The starting design is an antibody Fv modelled against the phosphocarrier protein HPr from Actinomycetes.

Target sequence: MFSKTVKVGSSVGLHARPAAKVAQAAADFAEPVTIRSEKGEPVDASSVMMLMTLAAGQGDTLIVESENEAAVRAVSYVLGKDLDI

Starting design: VH: QVQLVESGGGVVQPGGSLRLSCAASGFTFSGSVMHWVRQVPGKGLEWVAIIVYKSSKKYYADSVQGRFTISRDNSKKTLFLRMNSLRAEDTAVYYCAKFSPPLRGRSYWGQGTLVTVSS VL: DIQMTQSPSTLSASVGDRVTITCRASQGKLKSVAWYQQKPGKAPKLLIYKVSNLASGVPSRFSGSGSGTEFTLTITSLQPEDFATYYCQQWYQGFTFGQGTKVEIK

A model of the two together, with the target as the first chain:
């Protein structure tokens, strides 16, 4: 199990458009990829709706986890970018 | 051990109101995402609503939007569904559910509570 | 919301048969697709999540596959305990279930 801590880069947080970009990155991998807040239960990173349930704002700390290290790196990179609306 | 127990079902007239409750135990309720799912007896499943740890993030199926309200009381580990303006097509068994597919792929459901909307 | 359409609505099979249930999404590029089994009088049980990942405690005769808009659940050697109704569910945008497939054992 690999993990990486990332601060949300999107200036509007994880609303539908940034969440869709994160979900697409996770969807490239067969292995599950999860994202959680420090105190929350993990959500499916390939689900736009589940990502939006994190209610994450810019700069919020999230933890990306997967059995596939490449998936953790790919999703973390997208999550940390300043994604447009 | 995760347990979800629904209550508050019953018979109600069209246009009436009802509040369902779901008592939760065996997990950190305040950090969880909770759902309501319904099933007309002998028919398929229909997702109804989701609520996150913060009560301000709620989403509803189109069929219930504006009529149903999902809420939670984290101190009492209880999930609620307030149903207003009930219609015959709302007759169903209502399940409290915790979908948890990450890591190990698990879902948890209560036993369901029957709501019957009839004259 | 994304609609999920299952086929067939009912299928009859014998113990030992390979059965396949199909679910089509109204929009493409989904990977958040789950499959559930439900027996009469019981709550649904998760079988498959994220298209092809086996849920905890589910026998290996169950498998899931698919991409884009078409997804399948396969049972490679049908057992008597597999007679049930099966549902797909999308998690991508909303949480919409398919209408169900009843598997009847001859």
């Amino acid at each position: 199990m690999f993990s990486k801590t990332v601060k949300v880069g999107s200036s509007v947080g994880l609303h539908a458009r940034p969440a869709a970009k994160v979900a697409q990155a996770a969807a490239d991998f067969a292995e599950p990829v999860t994202i959680r807040s420090e105190k929350g239960e993990p959500v499916d990173a390939s689900s736009v709706m589940m990502l939006m349930t994190l209610a994450a704002g810019q700069g919020d700390t999230l933890i990306v986890e997967s059995e596939n290290e490449a998936a953790v790196r790919a999703v973390s990179y997208v999550l940390g970018k300043d994604l447009d609306i | 051990q995760v347990q979800l127990v629904e209550s508050g079902g019953g018979v109600v007239q069209p246009g009436g109101s009802l509040r369902l409750s779901c008592a939760a135990s065996g997990f950190t309720f305040s950090g969880s995402v909770m759902h309501w799912v319904r099933q007309v007896p002998g028919k398929g499943l229909e997702w109804v609503a989701i609520i996150v740890y913060k009560s301000s993030k709620k989403y509803y199926a189109d069929s219930v939007q504006g009529r149903f309200t999902i809420s939670r009381d984290n101190s009492k580990k209880t999930l609620f569904l307030r149903m207003n303006s009930l219609r015959a097509e709302d007759t169903a068994v209502y399940y409290c559910a915790k979908f948890s597919p990450p890591l190990r792929g698990r879902s948890y459901w209560g036993q369901g509570t029957l709501v019957t909307v009839s004259s | 919301d994304i609609q999920m359409t299952q086929s067939p609505s009912t299928l009859s099979a014998s113990v030992g048969d390979r059965v396949t249930i199909t679910c089509r999404a109204s929009q493409g590029k989904l990977k958040s697709v789950a499959w559930y089994q439900q027996k009469p009088g019981k709550a649904p049980k998760l079988l498959i999540y994220k298209v092809s990942n086996l849920a905890s405690g589910v026998p290996s005769r169950f498998s899931g596959s698919g991409s884009g808009t078409e997804f399948t659940l396969t049972i490679t050697s049908l057992q008597p305990e597999d007679f049930a109704t099966y549902y797909c569910q999308q998690w991508y945008q909303g949480f919409t279930f398919g209408q169900g497939t009843k598997v009847e054992i001859k």

Binder residues carry H: for the heavy chain or L: for the light chain, and target residues have no prefix. Numbering runs sequentially along each chain, without an antibody numbering scheme. All structures here come from a model, and effects on binding are computed from them, not measured.

The light chain sits over the target's Asp44 to Met50 stretch, where a loop runs into a helix. L:Ser32 hydrogen-bonds to the loop, while L:Trp91, L:Tyr92 and L:Phe95 line the start of the helix. Nearby, L:Lys50 and L:Asn53 bond to the backbone between Ala26 and Glu31. The heavy chain reaches Gly40, Thr34, Met49 and Thr53, and H:Lys98 forms a salt bridge with Glu41. Each step edits the best design so far, called the template, and is compared with it.

What does L:p.Ser32Arg do in CDR-L1?

Prediction: The variant is far less likely to bind, by the model. L:Ser32 hydrogen-bonds to Asp44 and Ser46, and to the backbone of Ser46 and Ser47. With arginine, the model cannot place the antibody with confidence, so there are no new contacts to read. A positive charge near Asp44 looks attractive, but the long side chain probably has too little room. The template stays.

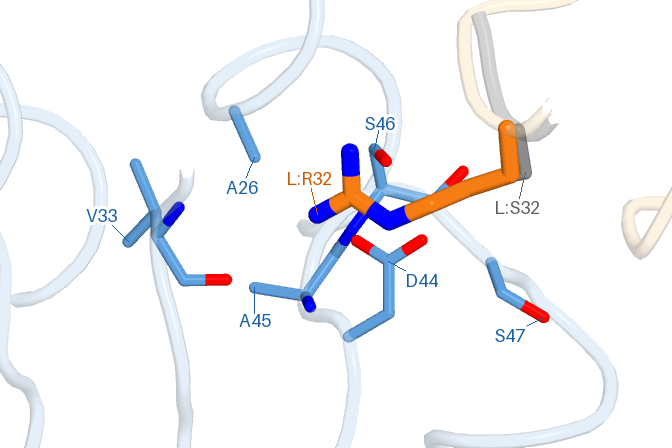
L:p.Ser32Arg is laid onto the earlier design's pose near Asp44, Ser46 and Ser47, with the old side chain in gray, the new one in orange and target residues in blue. In every panel, a dashed line is a polar contact in that particular model; the description keeps to bonds found in a majority of the models.

What about L:p.Ser32Ala at the same position?

Prediction: Predicted affinity increases, and this becomes the template. Alanine gives up the serine's hydrogen bonds and simply rests against Ser47. In this design L:Trp91 hydrogen-bonds to Asp44, so the acid still has a partner. Together with the arginine result, this suggests that a compact fit matters more here than polar bonding.

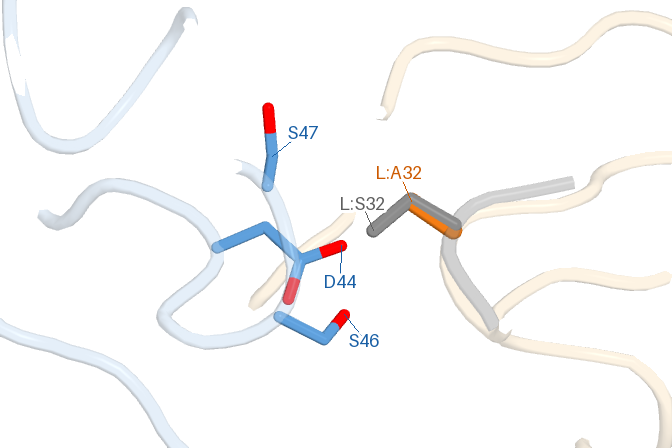
L:p.Ser32Ala is shown with Asp44, Ser46 and Ser47.

How does L:p.Trp91Gln fare in CDR-L3?

Prediction: The model rates binding as less likely, so tryptophan stays. Glutamine keeps the backbone hydrogen bond to Ser47 but loses the bond to Asp44, and L:Ala32 no longer packs against Ser47. An amide can donate hydrogen bonds, but this flexible side chain may be a poor substitute for a rigid ring that holds its donor in place.

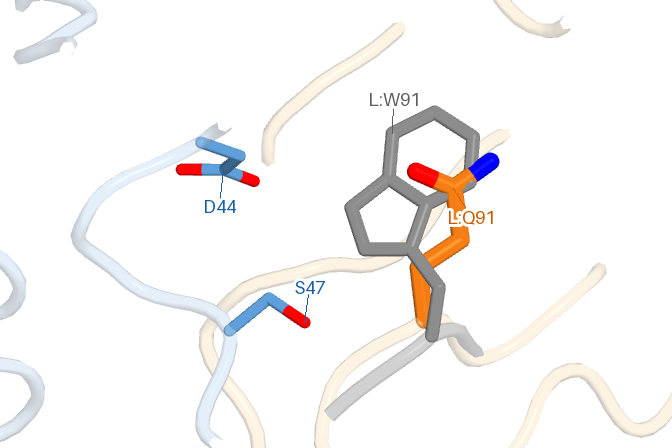
L:p.Trp91Gln is shown beside Asp44 and Ser47.

What comes of combining H:p.Gly31Gln + H:p.Val33Arg + H:p.Pro102Ser + L:p.Asn53Ile?

Prediction: Predicted affinity is essentially unchanged, and none of the edits is kept. In CDR-H1, H:Gln31 retains the backbone bond to Glu41 and adds packing and a hydrogen bond at Lys39. H:Val33 only grazes the target, whereas H:Arg33 bonds to Thr53 and the Glu41 backbone and packs against Val43 and Thr53.

In CDR-H3, H:Ser102 gives up the proline's contact with Asp44, which H:Pro101 takes over. In CDR-L2, L:Ile53 still touches Pro32 but cannot make the asparagine's bond to the Ala30 backbone. Gains and losses may cancel, though their separate effects are unknown.

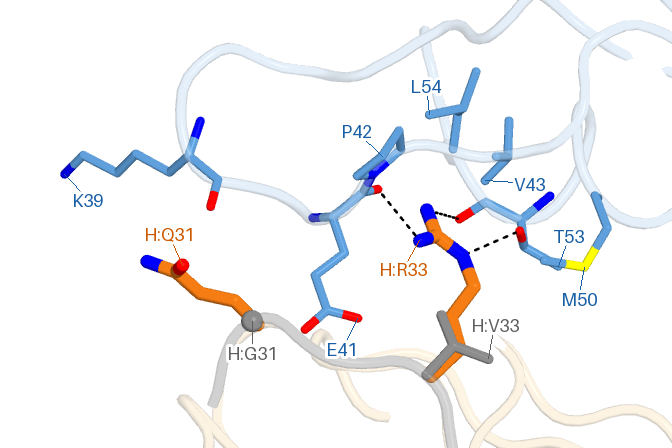
H:p.Val33Arg and H:p.Gly31Gln are shown with Lys39, Glu41, Val43 and Thr53.

What happens with L:p.Trp91Tyr?

Prediction: Predicted affinity increases greatly, and tyrosine enters the template. Like tryptophan, it hydrogen-bonds to Asp44 and uses its backbone to bond to Ser47, but it also packs against both residues. Elsewhere, L:Lys31 gains a bond to the Ala27 backbone and L:Lys50 settles against Ser46. A hydroxyl is a good partner for a carboxylate, and the slimmer ring plausibly lets the light chain sit more snugly.

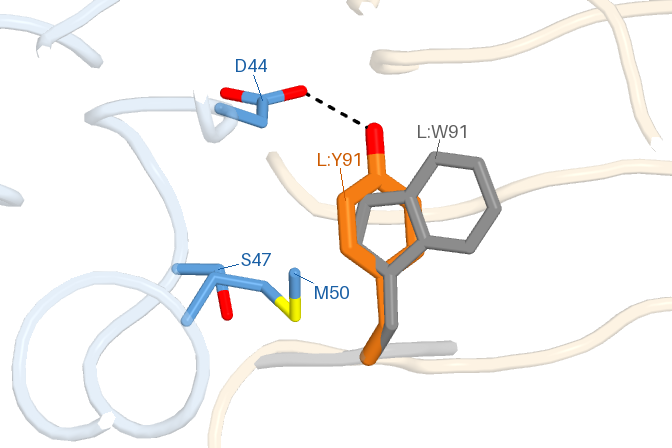
L:p.Trp91Tyr is shown with Asp44, Ser47 and Met50.

How does the neighbouring position respond to L:p.Tyr92Trp?

Prediction: Binding becomes much less likely, by the model, and the edit is dropped. L:Tyr92 packs against Val48 and makes backbone-to-backbone hydrogen bonds with Val48 and Met49. Tryptophan preserves all of this and also reaches Ala23 and Ser46, so the contacts alone do not explain the loss. The larger ring may fit awkwardly, or the tyrosine hydroxyl may be missed.

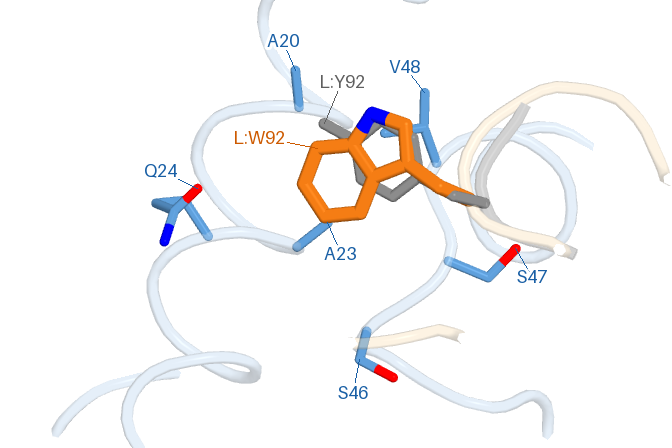
L:p.Tyr92Trp is shown among Ala23, Ser46, Ser47 and Val48.

What is the effect of L:p.Tyr91Gly?

Prediction: Predicted affinity decreases sharply, so tyrosine remains. Glycine removes the ring that packs against Asp44 and Ser47, along with the hydroxyl, and the model finds no reliable arrangement for the complex. A hollow in the interface and a floppier CDR-L3 could both contribute.

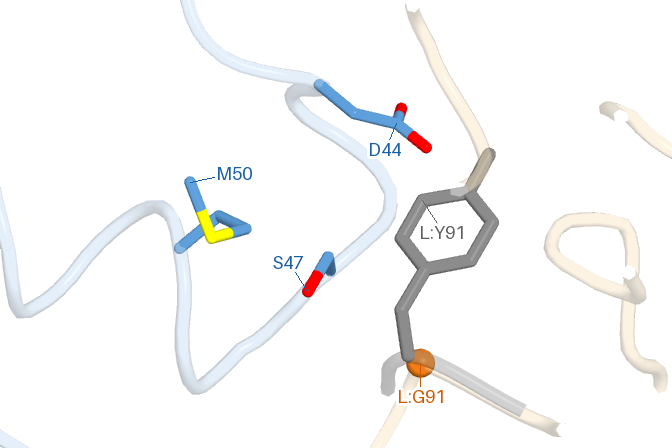
L:p.Tyr91Gly is shown near Asp44, Ser47 and Met50.

Over in CDR-H2, what does H:p.Tyr59Met change?

Prediction: The variant is about as likely to bind as the template, by the model, and is not adopted. H:Tyr59 lies against Met49 and Met52 on the target helix, while methionine touches only Met49. H:Ser32 also loses a hydrogen bond to Glu41, and H:Leu103 leaves Met1 and Thr34. These contacts seem to be dispensable.

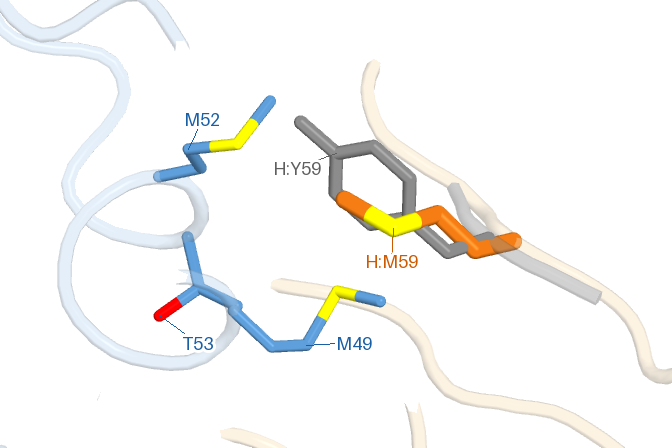
H:p.Tyr59Met is shown with Met49, Met52 and Thr53.

And H:p.Tyr59His?

Prediction: Predicted affinity holds steady, and the template stands. Histidine likewise keeps Met49 and lets go of Met52, and the bond from H:Ser32 to Glu41 disappears. Since a flexible sulfur-containing chain and a small polar ring both serve, covering Met49 may be all that this position needs to do.

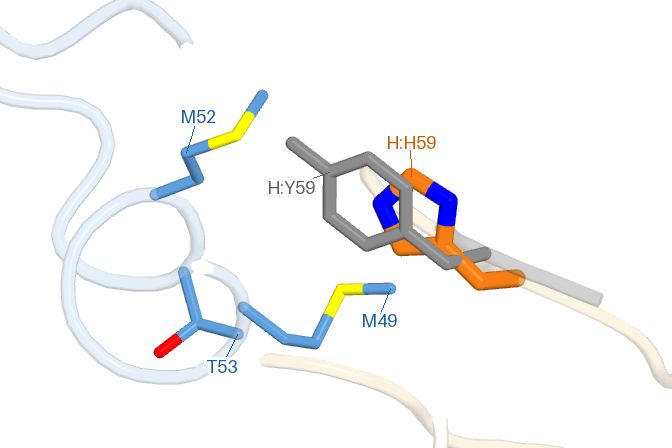
H:p.Tyr59His is shown with Met49, Met52 and Thr53.

Back in CDR-L3, what follows from L:p.Tyr92Phe?

Prediction: This variant is less likely to bind, by the model, so L:Tyr92 stays. Phenylalanine packs against Val48 and keeps the same backbone bonds to Val48 and Met49, leaving no lost contact to blame. Both replacements tried here lack the tyrosine hydroxyl. That suggests the group is useful, although no target partner for it is evident.

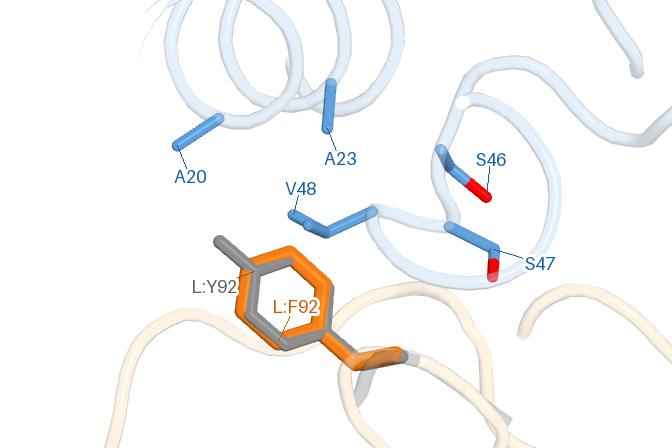
L:p.Tyr92Phe is shown among Ala23, Ser46, Ser47 and Val48.

How does CDR-H3 take H:p.Pro102Lys?

Prediction: There is no clear shift in predicted affinity, and proline is retained. In the current template, H:Pro102 packs against Thr34 and Val43. Lysine lies against Pro42 instead, without forming a salt bridge. Meanwhile H:Pro101 picks up Thr34 as H:Leu103 releases it, so the loop appears able to share out its contacts in different ways.

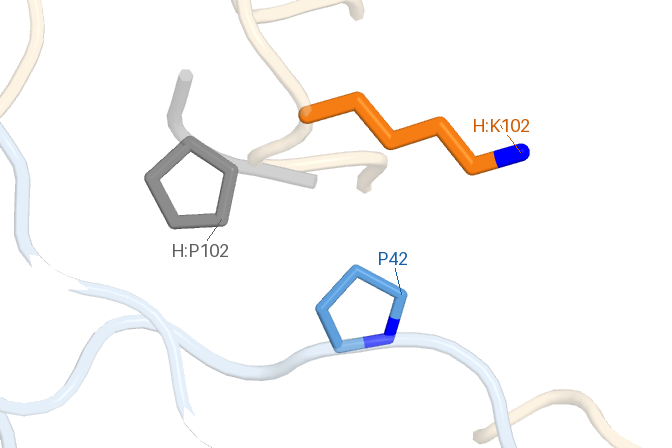
H:p.Pro102Lys is shown beside Pro42, with the old binder laid onto the new pose.

What does H:p.Lys98Pro do in the same loop?

Prediction: Predicted affinity decreases, and the lysine stays. Its salt bridge with Glu41 vanishes, and proline makes no lasting contact in return. H:Ser32 loses Glu41 too, H:Leu103 leaves Met1, and packing against Met50 passes from L:Phe95 to H:Phe99 and L:Tyr91. The H:Ser32 bond is lost without apparent cost in the H:Tyr59 steps, so the salt bridge is the likelier cause, though proline may also distort the loop.

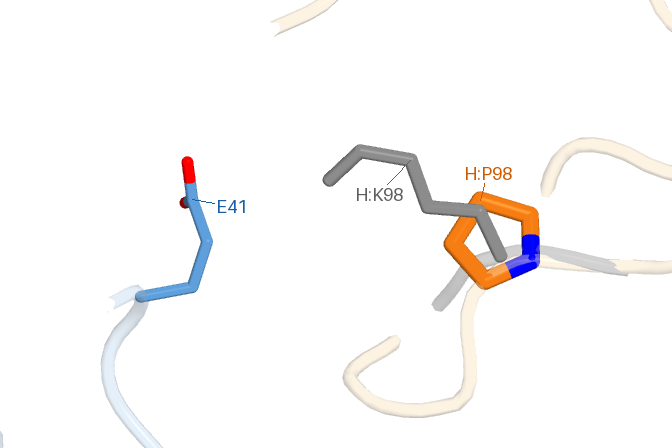
H:p.Lys98Pro is shown opposite Glu41.

What happens when H:p.Pro102Asp introduces an acid?

Prediction: The modelled likelihood of binding stays about level, and the edit is set aside. Aspartate gives up the proline's packing against Thr34 and Val43 and only brushes Thr34 and Pro42. With either charge tolerated, this position probably lies at a forgiving edge of the interface.

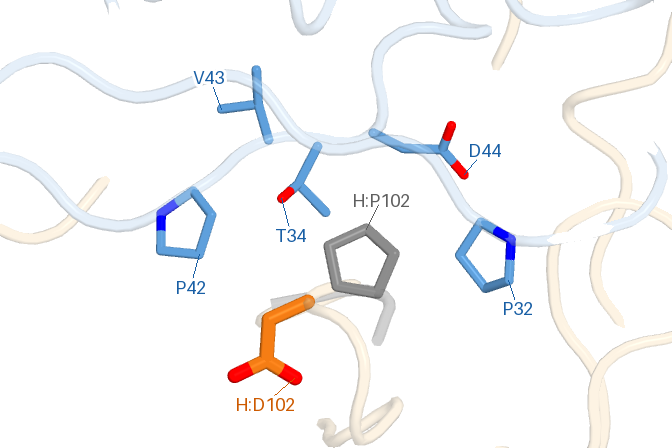
H:p.Pro102Asp is shown near Thr34, Pro42 and Val43.

How does the set H:p.Gly31Ser + H:p.Ser32Ala + H:p.Leu103Pro + L:p.Gly94Arg perform?

Prediction: The variant is more likely to bind, by the model, and all four edits join the template. H:Ser31 keeps the backbone bond to Glu41, adds a hydrogen bond to the Lys39 backbone and packs against Gly40. H:Ala32 loses the serine's bond to Glu41 and makes only a glancing contact there.

H:Pro103 keeps Met1 but gives up the leucine's contacts with Pro32 and Thr34, while H:Pro102 gains Pro32. In CDR-L3, L:Arg94 packs against Met49, which glycine scarcely reaches. Fuller coverage of the target and stiffer loops could both help, but no single edit can be credited.

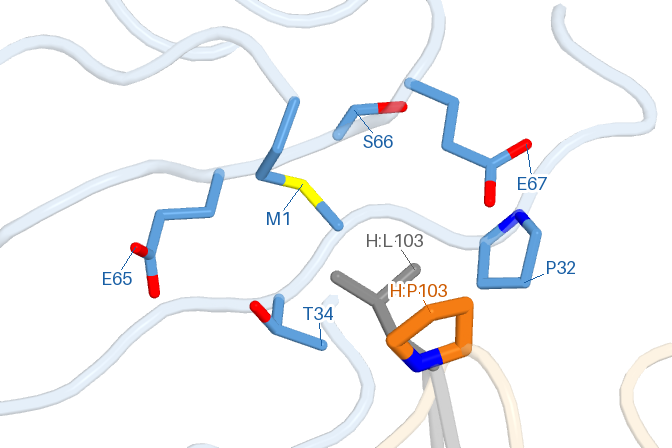
H:p.Leu103Pro is shown with Met1, Pro32 and Thr34.

What does H:p.Lys54Met do in CDR-H2?

Prediction: Predicted affinity barely moves, so the template is unchanged. Neither lysine nor methionine keeps up a contact with the target here. Swapping a charge for a hydrophobic chain probably means little when there is no surface for it to cover.

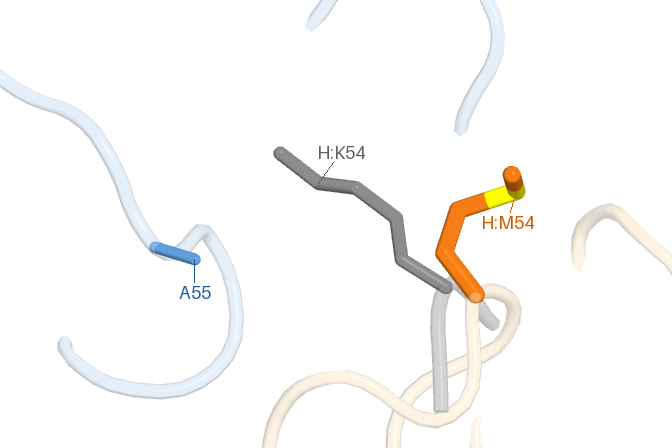
H:p.Lys54Met is shown near Ala55.

How does H:p.Pro102Thr fare beside the new H:Pro103?

Prediction: By the model, binding is about as likely as before, and H:Pro102 stays. Threonine keeps Thr34 and trades Pro32 for Val43, while H:Pro103 picks up Pro32 and Thr34. Further away, H:Ser31 loses its contacts with Lys39, Gly40 and Glu41. The heavy chain seems to have several comparable ways of resting on this surface, which cautions against attributing the earlier gain to H:Ser31.

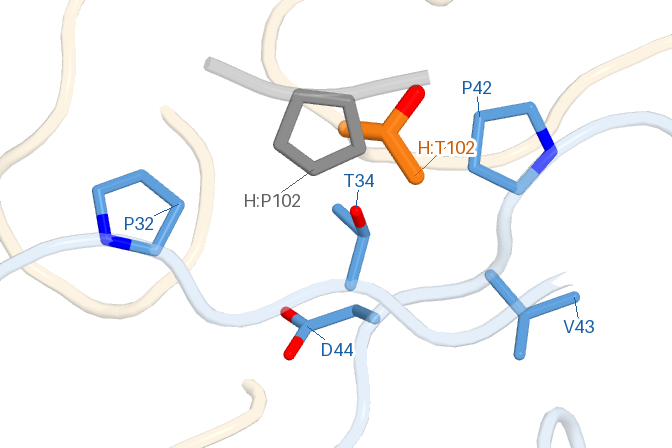
H:p.Pro102Thr is shown with Pro32, Thr34 and Val43.

What results from H:p.Ser56Asn in CDR-H2?

Prediction: Predicted affinity remains much the same, and the edit is not carried forward. Neither side chain engages the target consistently. A salt bridge appears between H:Lys54 and Asp60, and H:Pro101 touches Val43, but these indirect gains bring no clear computed benefit.

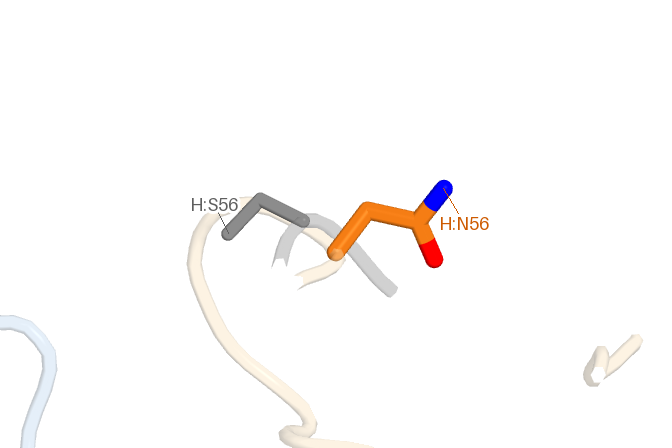
H:p.Ser56Asn is shown with no target residue close enough to draw.

The best design overall carries L:p.Ser32Ala + L:p.Trp91Tyr + H:p.Gly31Ser + H:p.Ser32Ala + H:p.Leu103Pro + L:p.Gly94Arg. Its predicted affinity is far higher than that of the starting design, and the model is confident in its interface.

Final design: VH: QVQLVESGGGVVQPGGSLRLSCAASGFTFSSAVMHWVRQVPGKGLEWVAIIVYKSSKKYYADSVQGRFTISRDNSKKTLFLRMNSLRAEDTAVYYCAKFSPPPRGRSYWGQGTLVTVSS VL: DIQMTQSPSTLSASVGDRVTITCRASQGKLKAVAWYQQKPGKAPKLLIYKVSNLASGVPSRFSGSGSGTEFTLTITSLQPEDFATYYCQQYYQRFTFGQGTKVEIK

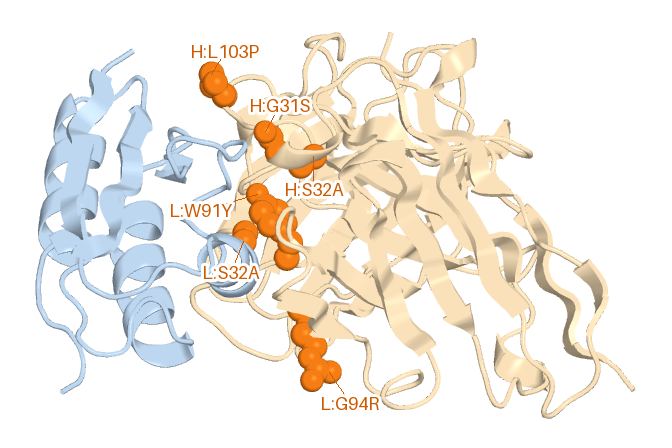
The whole final complex is shown with the target in pale blue, the binder in pale orange and the side chains that differ from the start as orange spheres.

For this target, the predictions favor a close light-chain fit along Asp44 to Met50. Position L:32 does best with a small alanine against Ser47. Position L:91 prefers tyrosine, whose ring packs against the loop while its hydroxyl can bond to Asp44. Position L:92 also prefers tyrosine, lying against Val48 as its backbone bonds to the start of the helix. On the heavy chain, the model favors keeping H:Lys98 opposite Glu41.

Around that core, L:Lys31, L:Lys50 and L:Asn53 bond to the target backbone, and L:Phe95 covers Met49 and Met50, though none is tested alone. H:Ser31, H:Ala32, H:Pro103 and L:Arg94 are supported only as a group. Positions H:54, H:56, H:59 and H:102 accept the replacements tried with little predicted effect.

The predictions argue against arginine at L:32, glutamine or glycine at L:91, tryptophan or phenylalanine at L:92, and proline at H:98. They also warn against choosing an edit just because it adds contacts, since the size and fit of the side chain appear to matter more on this surface.